Designing a nanobody against a bacterial GIY-YIG domain-containing protein

Target sequence: MYFTYILYSLINNQYYIGCTNNLNDRIKRHNSGKVRSTKSYKPWKLVYKEAYNTLSEARKRESQIKSWHKRATIEKLINGLIV

Starting nanobody: QVQLVESGGGLVQPGGSLRLSCAASGSTFRPVASGWYRQAPGKQRELVAHILSFGLAFYADSVKGRFTISRDNAKNTVYLQMNSLKPEDTAVYYCNESREDSDDSDYRLGPYYDSWGQGTQVTVSS

Structure prediction before any mutation:
């Protein structure tokens, strides 16, 4: 089982979009400072996830969501207003 | 620059309730997130509650189930409803708000505007 996920930084209001096969472990790594791109703005909260059977599907969704760029569009996904 | 004005603090007995308000004025920038922080004498400021502009809220473990943050966008005001107050809730409570200049901002960008109120005292004592 693979996940496409979105984290929110309580420190600076950034979102981080990623995918993983072990969501709990990955979130712990972000919050323990083991991920360079996110260590400066911990703590991070999980605000969205989607499950996929394959890594390829999860990465395709990750890339799609990243391609939106806009904070407002990401927030509509989180709030259930778009797919 | 947005101006934030807190109100609603005071003296209350243990088990009592208070509702803090934080009214924002003076900015055309869009709210992104709002929060309440508190600082007791001799302690560092700590996050109490945080709410995103679309309503998703987060709480410190010490206040979960007792405090509720909410936002009235029409009034440009953030509230903290504080129930079942305890002596350890005694602190100066500050509101904080982050804003952006447009809805076109990138999700990867850091803080835009970060504003703080002057604080309101909450004292829980018999």
């Amino acid at each position: 089982m693979y996940f496409t996920y979105i984290l929110y930084s309580l420190i600076n209001n950034q979102y981080y979009i990623g995918c993983t096969n072990n969501l709990n472990d990955r979130i712990k790594r972000h919050n323990s400072g083991k991920v360079r791109s996110t260590k400066s703005y911990k703590p991070w909260k999980l605000v969205y996830k989607e499950a996929y059977n394959t890594l390829s599907e999860a990465r395709k969704r990750e890339s799609q969501i990243k391609s939106w760029h806009k904070r407002a569009t990401i927030e509509k996904l989180i709030n259930g207003l778009i797919v | 620059q947005v101006q934030l004005v807190e109100s609603g603090g005071g003296l209350v007995q243990p088990g009592g309730s208070l509702r803090l308000s934080c009214a924002a004025s003076g900015s055309t920038f869009r709210p992104v997130a709002s929060g309440w922080y508190r600082q007791a004498p001799g302690k560092q400021r700590e996050l109490v509650a945080h709410i995103l502009s679309f309503g998703l809220a987060f709480y410190a473990d010490s206040v979960k189930g007792r405090f509720t943050i909410s936002r009235d966008n029409a009034k440009n005001t953030v509230y903290l409803q504080m129930n079942s107050l305890k002596p350890e809730d005694t602190a100066v409570y500050y509101c904080n708000e982050s804003r952006e200049d447009s809805d076109d901002s990138d999700y990867r960008l850091g803080p835009y505007y970060d504003s703080w109120g002057q604080g309101t005292q909450v004292t829980v004592s018999s």

The target site combines strand residues (Y8, N13, Q14, Y15, I17, K45, V47), loop residues (L10, N12, H69, K70) and helix residues (K66, R71, A72, I74, E75, I78, N79). All structures and binding effects described here are computed, and none comes from an experiment. The nanobody is numbered sequentially along its chain. Each step makes swaps in the template, meaning the best design so far, and is compared with it.

The nanobody's A33, in CDR1, grazes target Y8 and N13, while F58, in CDR2, rests against target Y8, L10, K45 and V47. What do A33G and F58A do together? The variant underperforms heavily in silico and is dropped. It has no reliable docked arrangement. Losing the broad aromatic ring is a plausible cause, although glycine could also loosen CDR1.

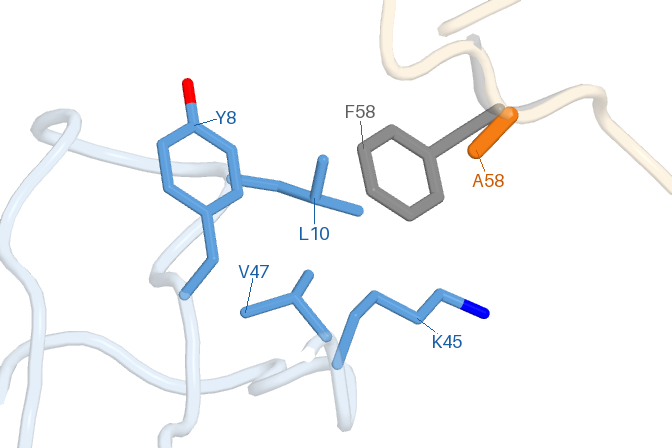
F58A is overlaid on the template's pose near target Y8, L10, K45 and V47, with the old side chain gray, the new one orange and target residues blue. Throughout, dashed lines are the polar contacts of just the one model drawn; the discussion ignores those that don't recur across predictions.

In the nanobody's CDR2, L56 lies against target V47, and in CDR3 the backbone of L109 hydrogen-bonds to target R71. How does L56P with L109I fare? It is a far poorer predicted binder, so the template stays. The model cannot place it with confidence. Proline and the beta-branched isoleucine both restrict the backbone, and either might distort its loop.

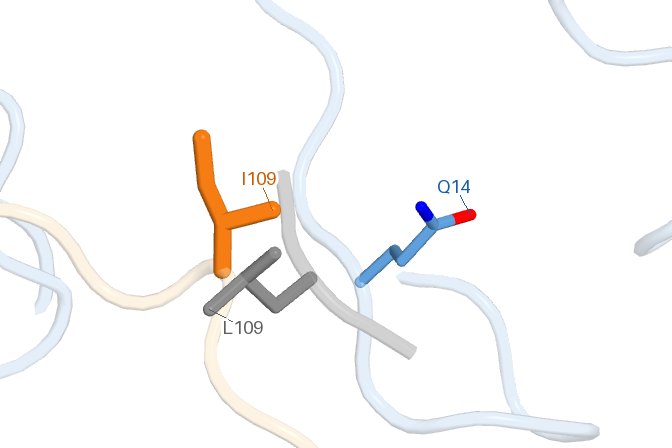
L109I is overlaid on the template's pose beside target Q14.

The nanobody's F54, in CDR2, covers target helix residues E75, I78 and N79, and S105, in CDR3, makes a backbone-to-backbone hydrogen bond with target R71. What follows from F54N and S105D? The pair is expected to reduce affinity sharply and is rejected. No dependable complex emerges. A small polar amide probably covers I78 poorly, though the added charge may also matter.

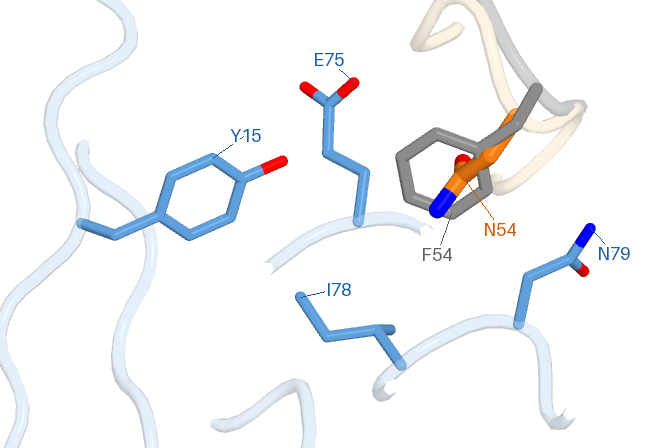
F54N is overlaid on the template's pose near target Y15, E75, I78 and N79.

What if F54N comes instead with P111L, replacing a CDR3 proline that only brushes target N12? This is computed to be highly unfavorable, and the template is retained. The binding position is again uncertain. The shared swap casts suspicion on losing the ring at 54, but neither step tests that alone.

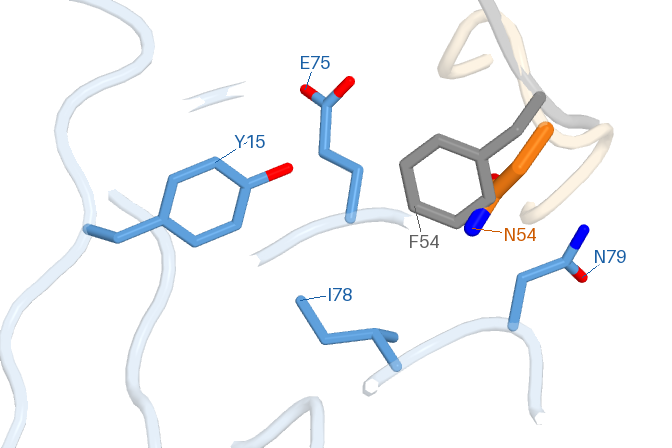
F54N is laid onto the template's pose among target Y15, E75, I78 and N79.

The nanobody's L109 reaches target R71 through its backbone. What does L109N do by itself? It outperforms the template in silico and replaces it. Yet N109 makes no consistent target contact in this model, and the nanobody's D104 loses its salt bridge to target K70. The contacts do not explain the gain.

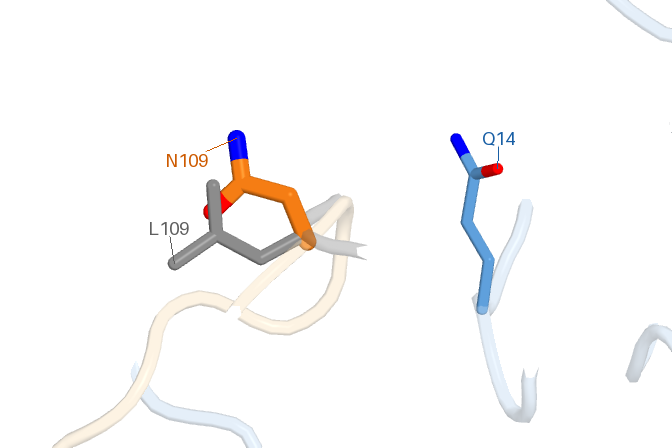
L109N is shown beside target Q14.

In CDR3, S98 hydrogen-bonds to target N13, D101 has no regular partner, and S105 bonds to the backbone of target R71. How do S98A, D101P and S105Q change the prediction? They are expected to enhance affinity, and all are carried forward. A98 only skims N13, P101 stays clear of the target, and Q105 keeps the backbone bond. The nanobody's E100 now forms a salt bridge with R71, as it does in the starting design, and its Y107 leans on that arginine too. Proline may steady the loop, but no single swap can take the credit.

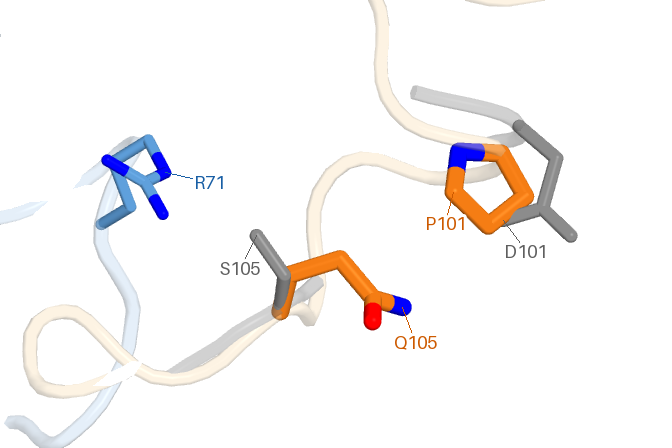
S105Q and D101P are shown with target R71.

The nanobody's L56 sits against target V47, while G110, in CDR3, lightly touches target N12, Q14 and R71. What comes of L56R and G110S? The result is a poorer predicted binder and is set aside. R56 and S110 hydrogen-bond to the backbones of V47 and N12, respectively. The nanobody's P111 gains contact with R71, and its V32 leaves target N13. The new bonds perhaps fail to repay the loss of leucine's nonpolar packing or glycine's flexibility.

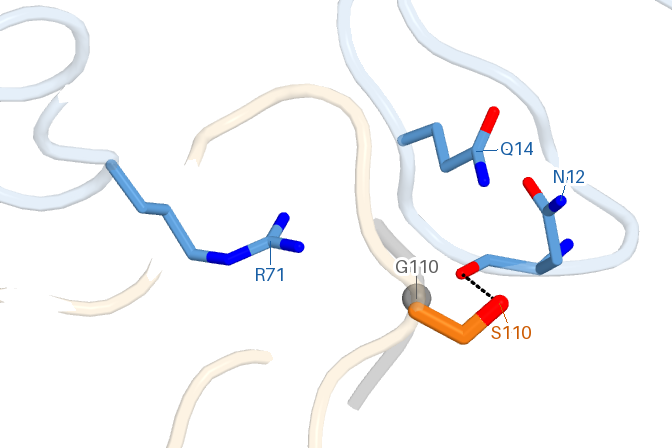
G110S is shown near target N12, Q14 and R71.

Neither P31 in CDR1 nor D114 in CDR3 touches the target consistently. What is the effect of P31L with D114I? The combination is computed to be favorable and becomes the template. L31 remains off the interface, and I114 just reaches target N13. Elsewhere, the nanobody's framework residue L47 meets target L10 and its D106 backbone bonds to target R71, while its V32 slips away from N13. The benefit may be indirect, arising from how the loops settle.

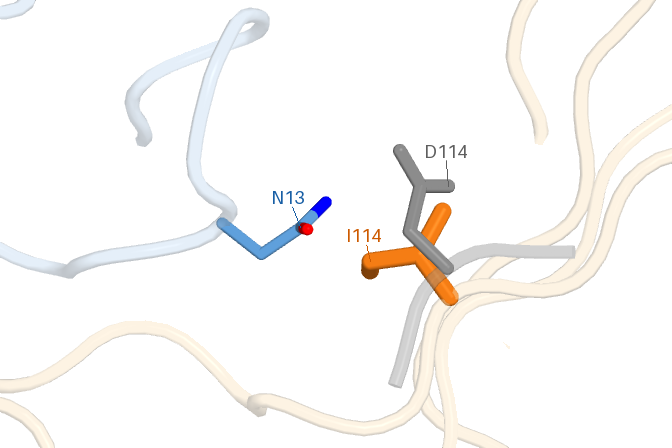
D114I is shown beside target N13.

The nanobody's E100 lies along target R71 and forms a salt bridge with it, and Q105 bonds to that arginine's backbone. How do E100S and Q105S perform? They underperform in silico and are not kept. S105 preserves the backbone bond, but S100 has no lasting contact. The nanobody's V32 and D106 also lose R71, and gains at target N13 and K70 apparently do not compensate. The missing charge pair is a likely cause, though the swaps are not separated.

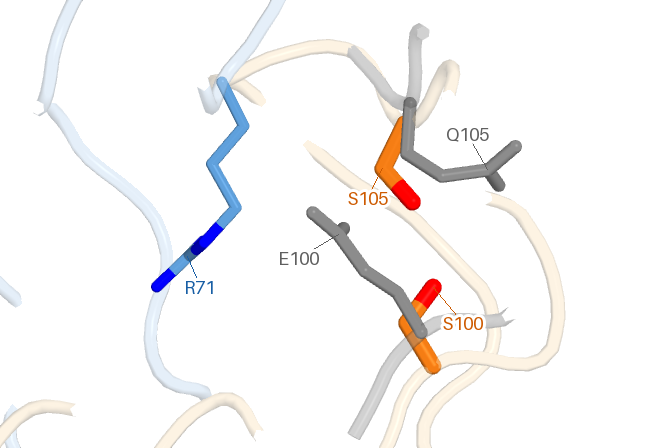
Q105S and E100S are shown with target R71.

What happens when E100, the partner of target R71, undergoes E100D, and I114, at the edge of target N13, undergoes I114N? Predicted affinity is about the same, and the template stands. D100 keeps the salt bridge, N114 loses its light contact, and the nanobody's D104 pairs with target K70. A shorter acid seems sufficient at 100, and position 114 appears not to need a nonpolar side chain.

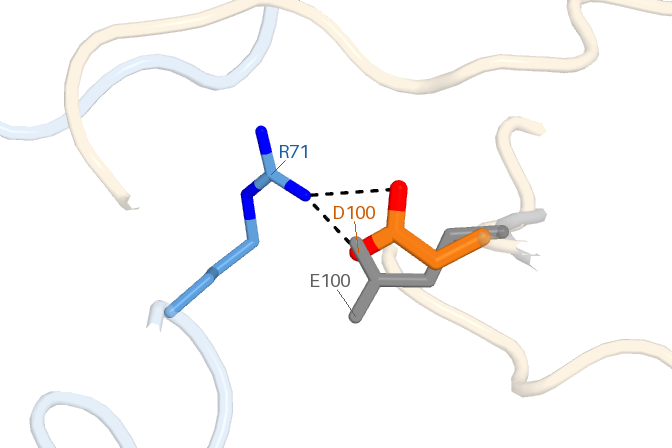
E100D is shown with target R71.

The nanobody's F54 rests on target E75, I78 and N79, E100 pairs with target R71, and I114 grazes target N13. What do F54H, E100T and I114L yield? The variant is a much poorer predicted binder and is discarded. H54 still touches I78 and N79 and hydrogen-bonds to N79, but loses E75. T100 and L114 make no steady contact, and the nanobody's F58 comes away from target Y8 and L10. Weaker CDR2 packing and the lost salt bridge may both contribute.

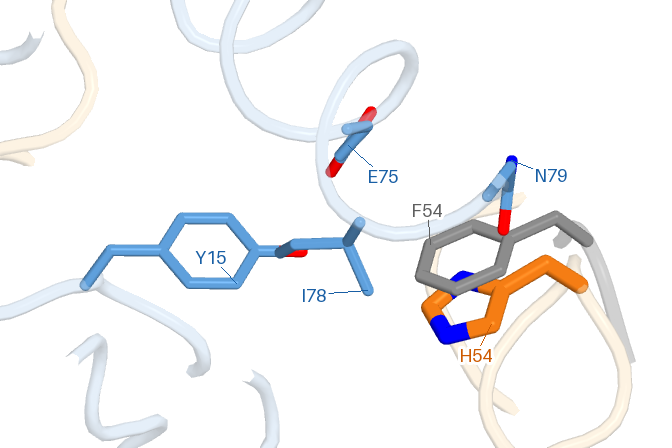
F54H is shown near target Y15, E75, I78 and N79.

In the current template, the backbone of the nanobody's N109 hydrogen-bonds to target R71. What does the reversal N109L do? It performs about equally in silico, so N109 stays. Leucine makes the same bond, which needs no particular side chain. The earlier advantage of asparagine may depend on the surrounding sequence.

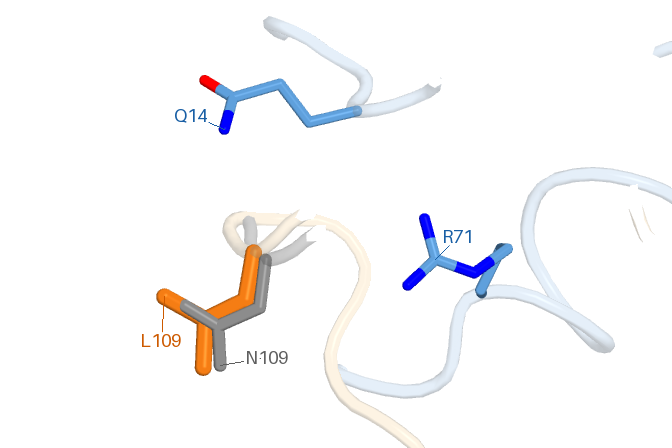
N109L is shown near target Q14 and R71.

Y107, in CDR3, nestles among target Y15, I17, K66, H69, R71 and I74 and bonds to the backbones of Y15 and H69, while N109 bonds to R71. How does Y107L with N109H compare? It is expected to reduce affinity greatly, and the template is unchanged. L107 stays in the pocket and picks up target K70, but loses I17, K66 and the bond to Y15. H109 and the nanobody's D106 lack the template's bonds to R71. Leucine probably cannot fill the space as tyrosine does, although histidine may share the blame.

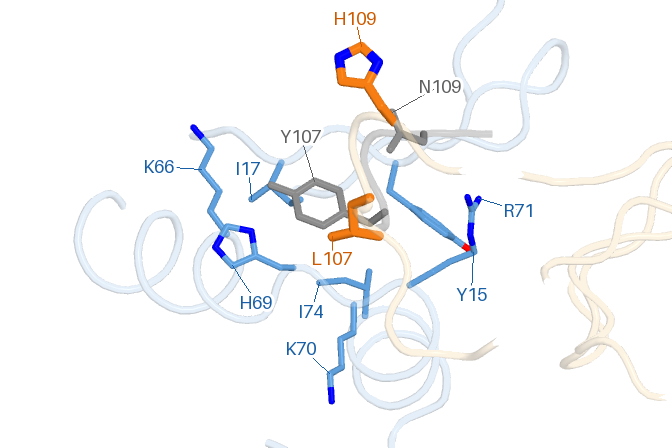
Y107L and N109H are shown with target Y15, I17, K66, H69, K70, R71 and I74.

The nanobody's P111 now lies against target N13. What does P111A do? The swap is computed to be roughly neutral and is not adopted. A111 keeps that contact and adds a backbone-to-backbone hydrogen bond with target N12, while the nanobody's L47 and D106 lose their target contacts. Gains and losses may simply cancel.

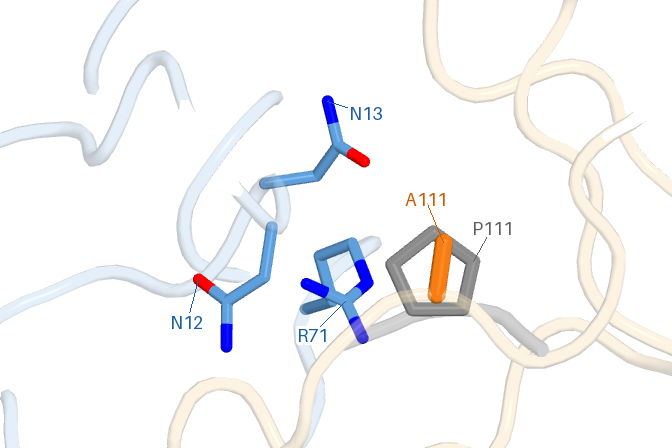
P111A is shown near target N12, N13 and R71.

The nanobody's E100 offers target R71 both packing and an opposite charge. How does E100W fare? It underperforms in silico, so glutamate remains. Tryptophan lies against R71 but cannot form the salt bridge, and the nanobody's R30, V32 and L47 lose contact with target A72, R71 and L10, respectively. Bulk seems an inadequate substitute for charge here.

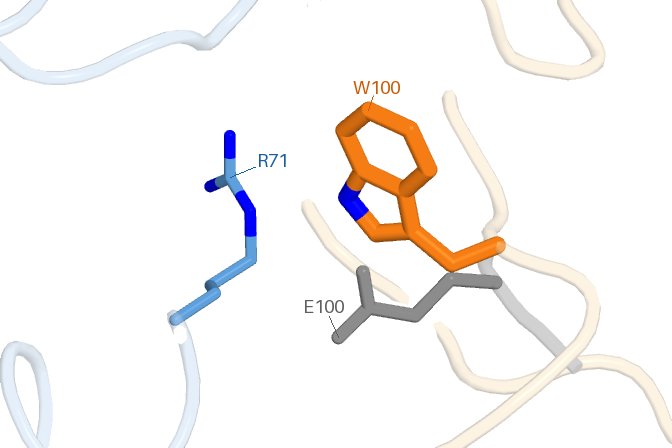
E100W is shown with target R71.

What about E100R, which reverses the charge of this same partner of target R71? The swap is computed to be unfavorable and is left behind. R100 forms a salt bridge with target E75 but sits close to the positive R71, and the nanobody's R30 loses its own bridge to E75. Repulsion and competition for E75 are plausible costs.

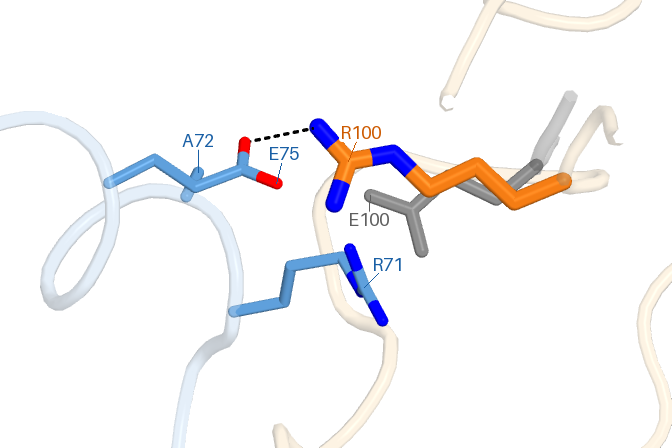
E100R is shown near target R71, A72 and E75.

D104, in CDR3, rests against target K70. What is the result of D104S? Little change in affinity is expected, and the template holds. Serine only brushes K70. The aspartate's salt bridge comes and goes between designs, which suggests that it contributes little.

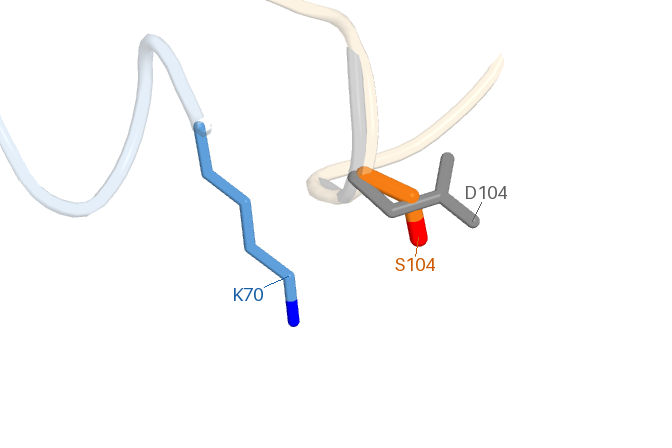
D104S is shown with target K70.

The nanobody's I114 makes glancing contact with target N13. What does I114V do? It is a comparable predicted binder and does not displace the template. V114 has no consistent contact, while the nanobody's V32 regains N13 and its L47 leaves target L10. This fits a peripheral position that accepts several side chains.

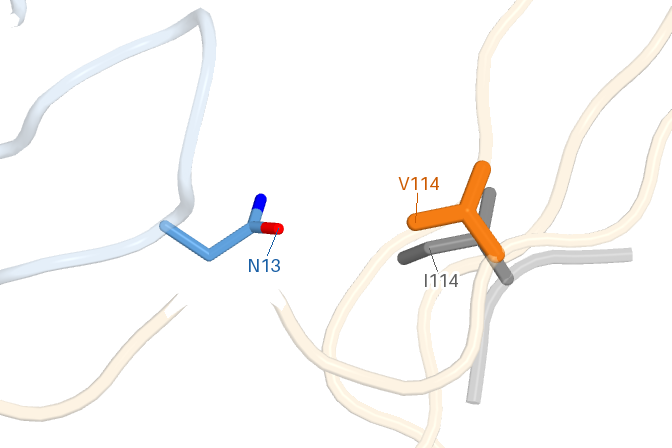
I114V is shown beside target N13.

The best design overall carries P31L, S98A, D101P, S105Q, L109N and D114I. It is a far better predicted binder than the starting nanobody, and its interface is modelled with confidence.

Final nanobody: QVQLVESGGGLVQPGGSLRLSCAASGSTFRLVASGWYRQAPGKQRELVAHILSFGLAFYADSVKGRFTISRDNAKNTVYLQMNSLKPEDTAVYYCNEAREPSDDQDYRNGPYYISWGQGTQVTVSS

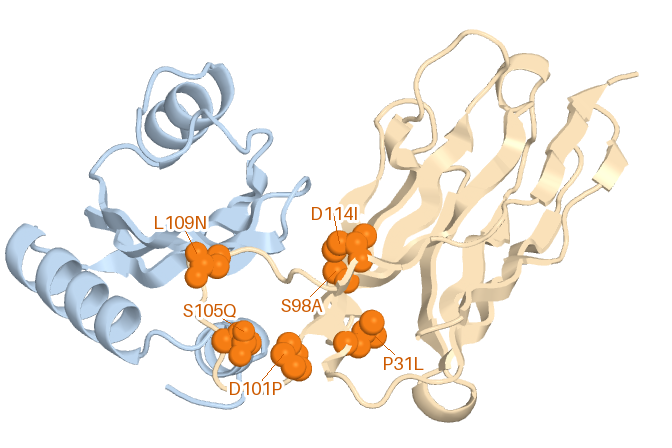
The whole final complex shows the target in pale blue, the nanobody in pale orange and the side chains that differ from the start as orange spheres.

For this target, the predictions favor large aromatic side chains on the nanobody: F54 on the helix around target I78, F58 over target Y8, L10, K45 and V47, and Y107 in the pocket by target Y15 and I74. Every variant replacing one of these is a far poorer predicted binder, though each also carries other swaps. The nanobody's H50 and L52 at target Y8, and L56 at target V47, complete the CDR2 surface.

The clearest predicted preference is for an acid at nanobody position 100, facing target R71. That arginine also bonds to the CDR3 backbone at 105, 106 and 109, while the nanobody's R30 pairs with target E75. Positions 104, 111 and 114 tolerate some substitutions, and the computed gains come from swaps whose side chains make little direct contact. The predictions argue against shrinking the aromatic residues, placing a neutral or positive residue at 100, or giving up nonpolar packing in CDR2 for an extra hydrogen bond.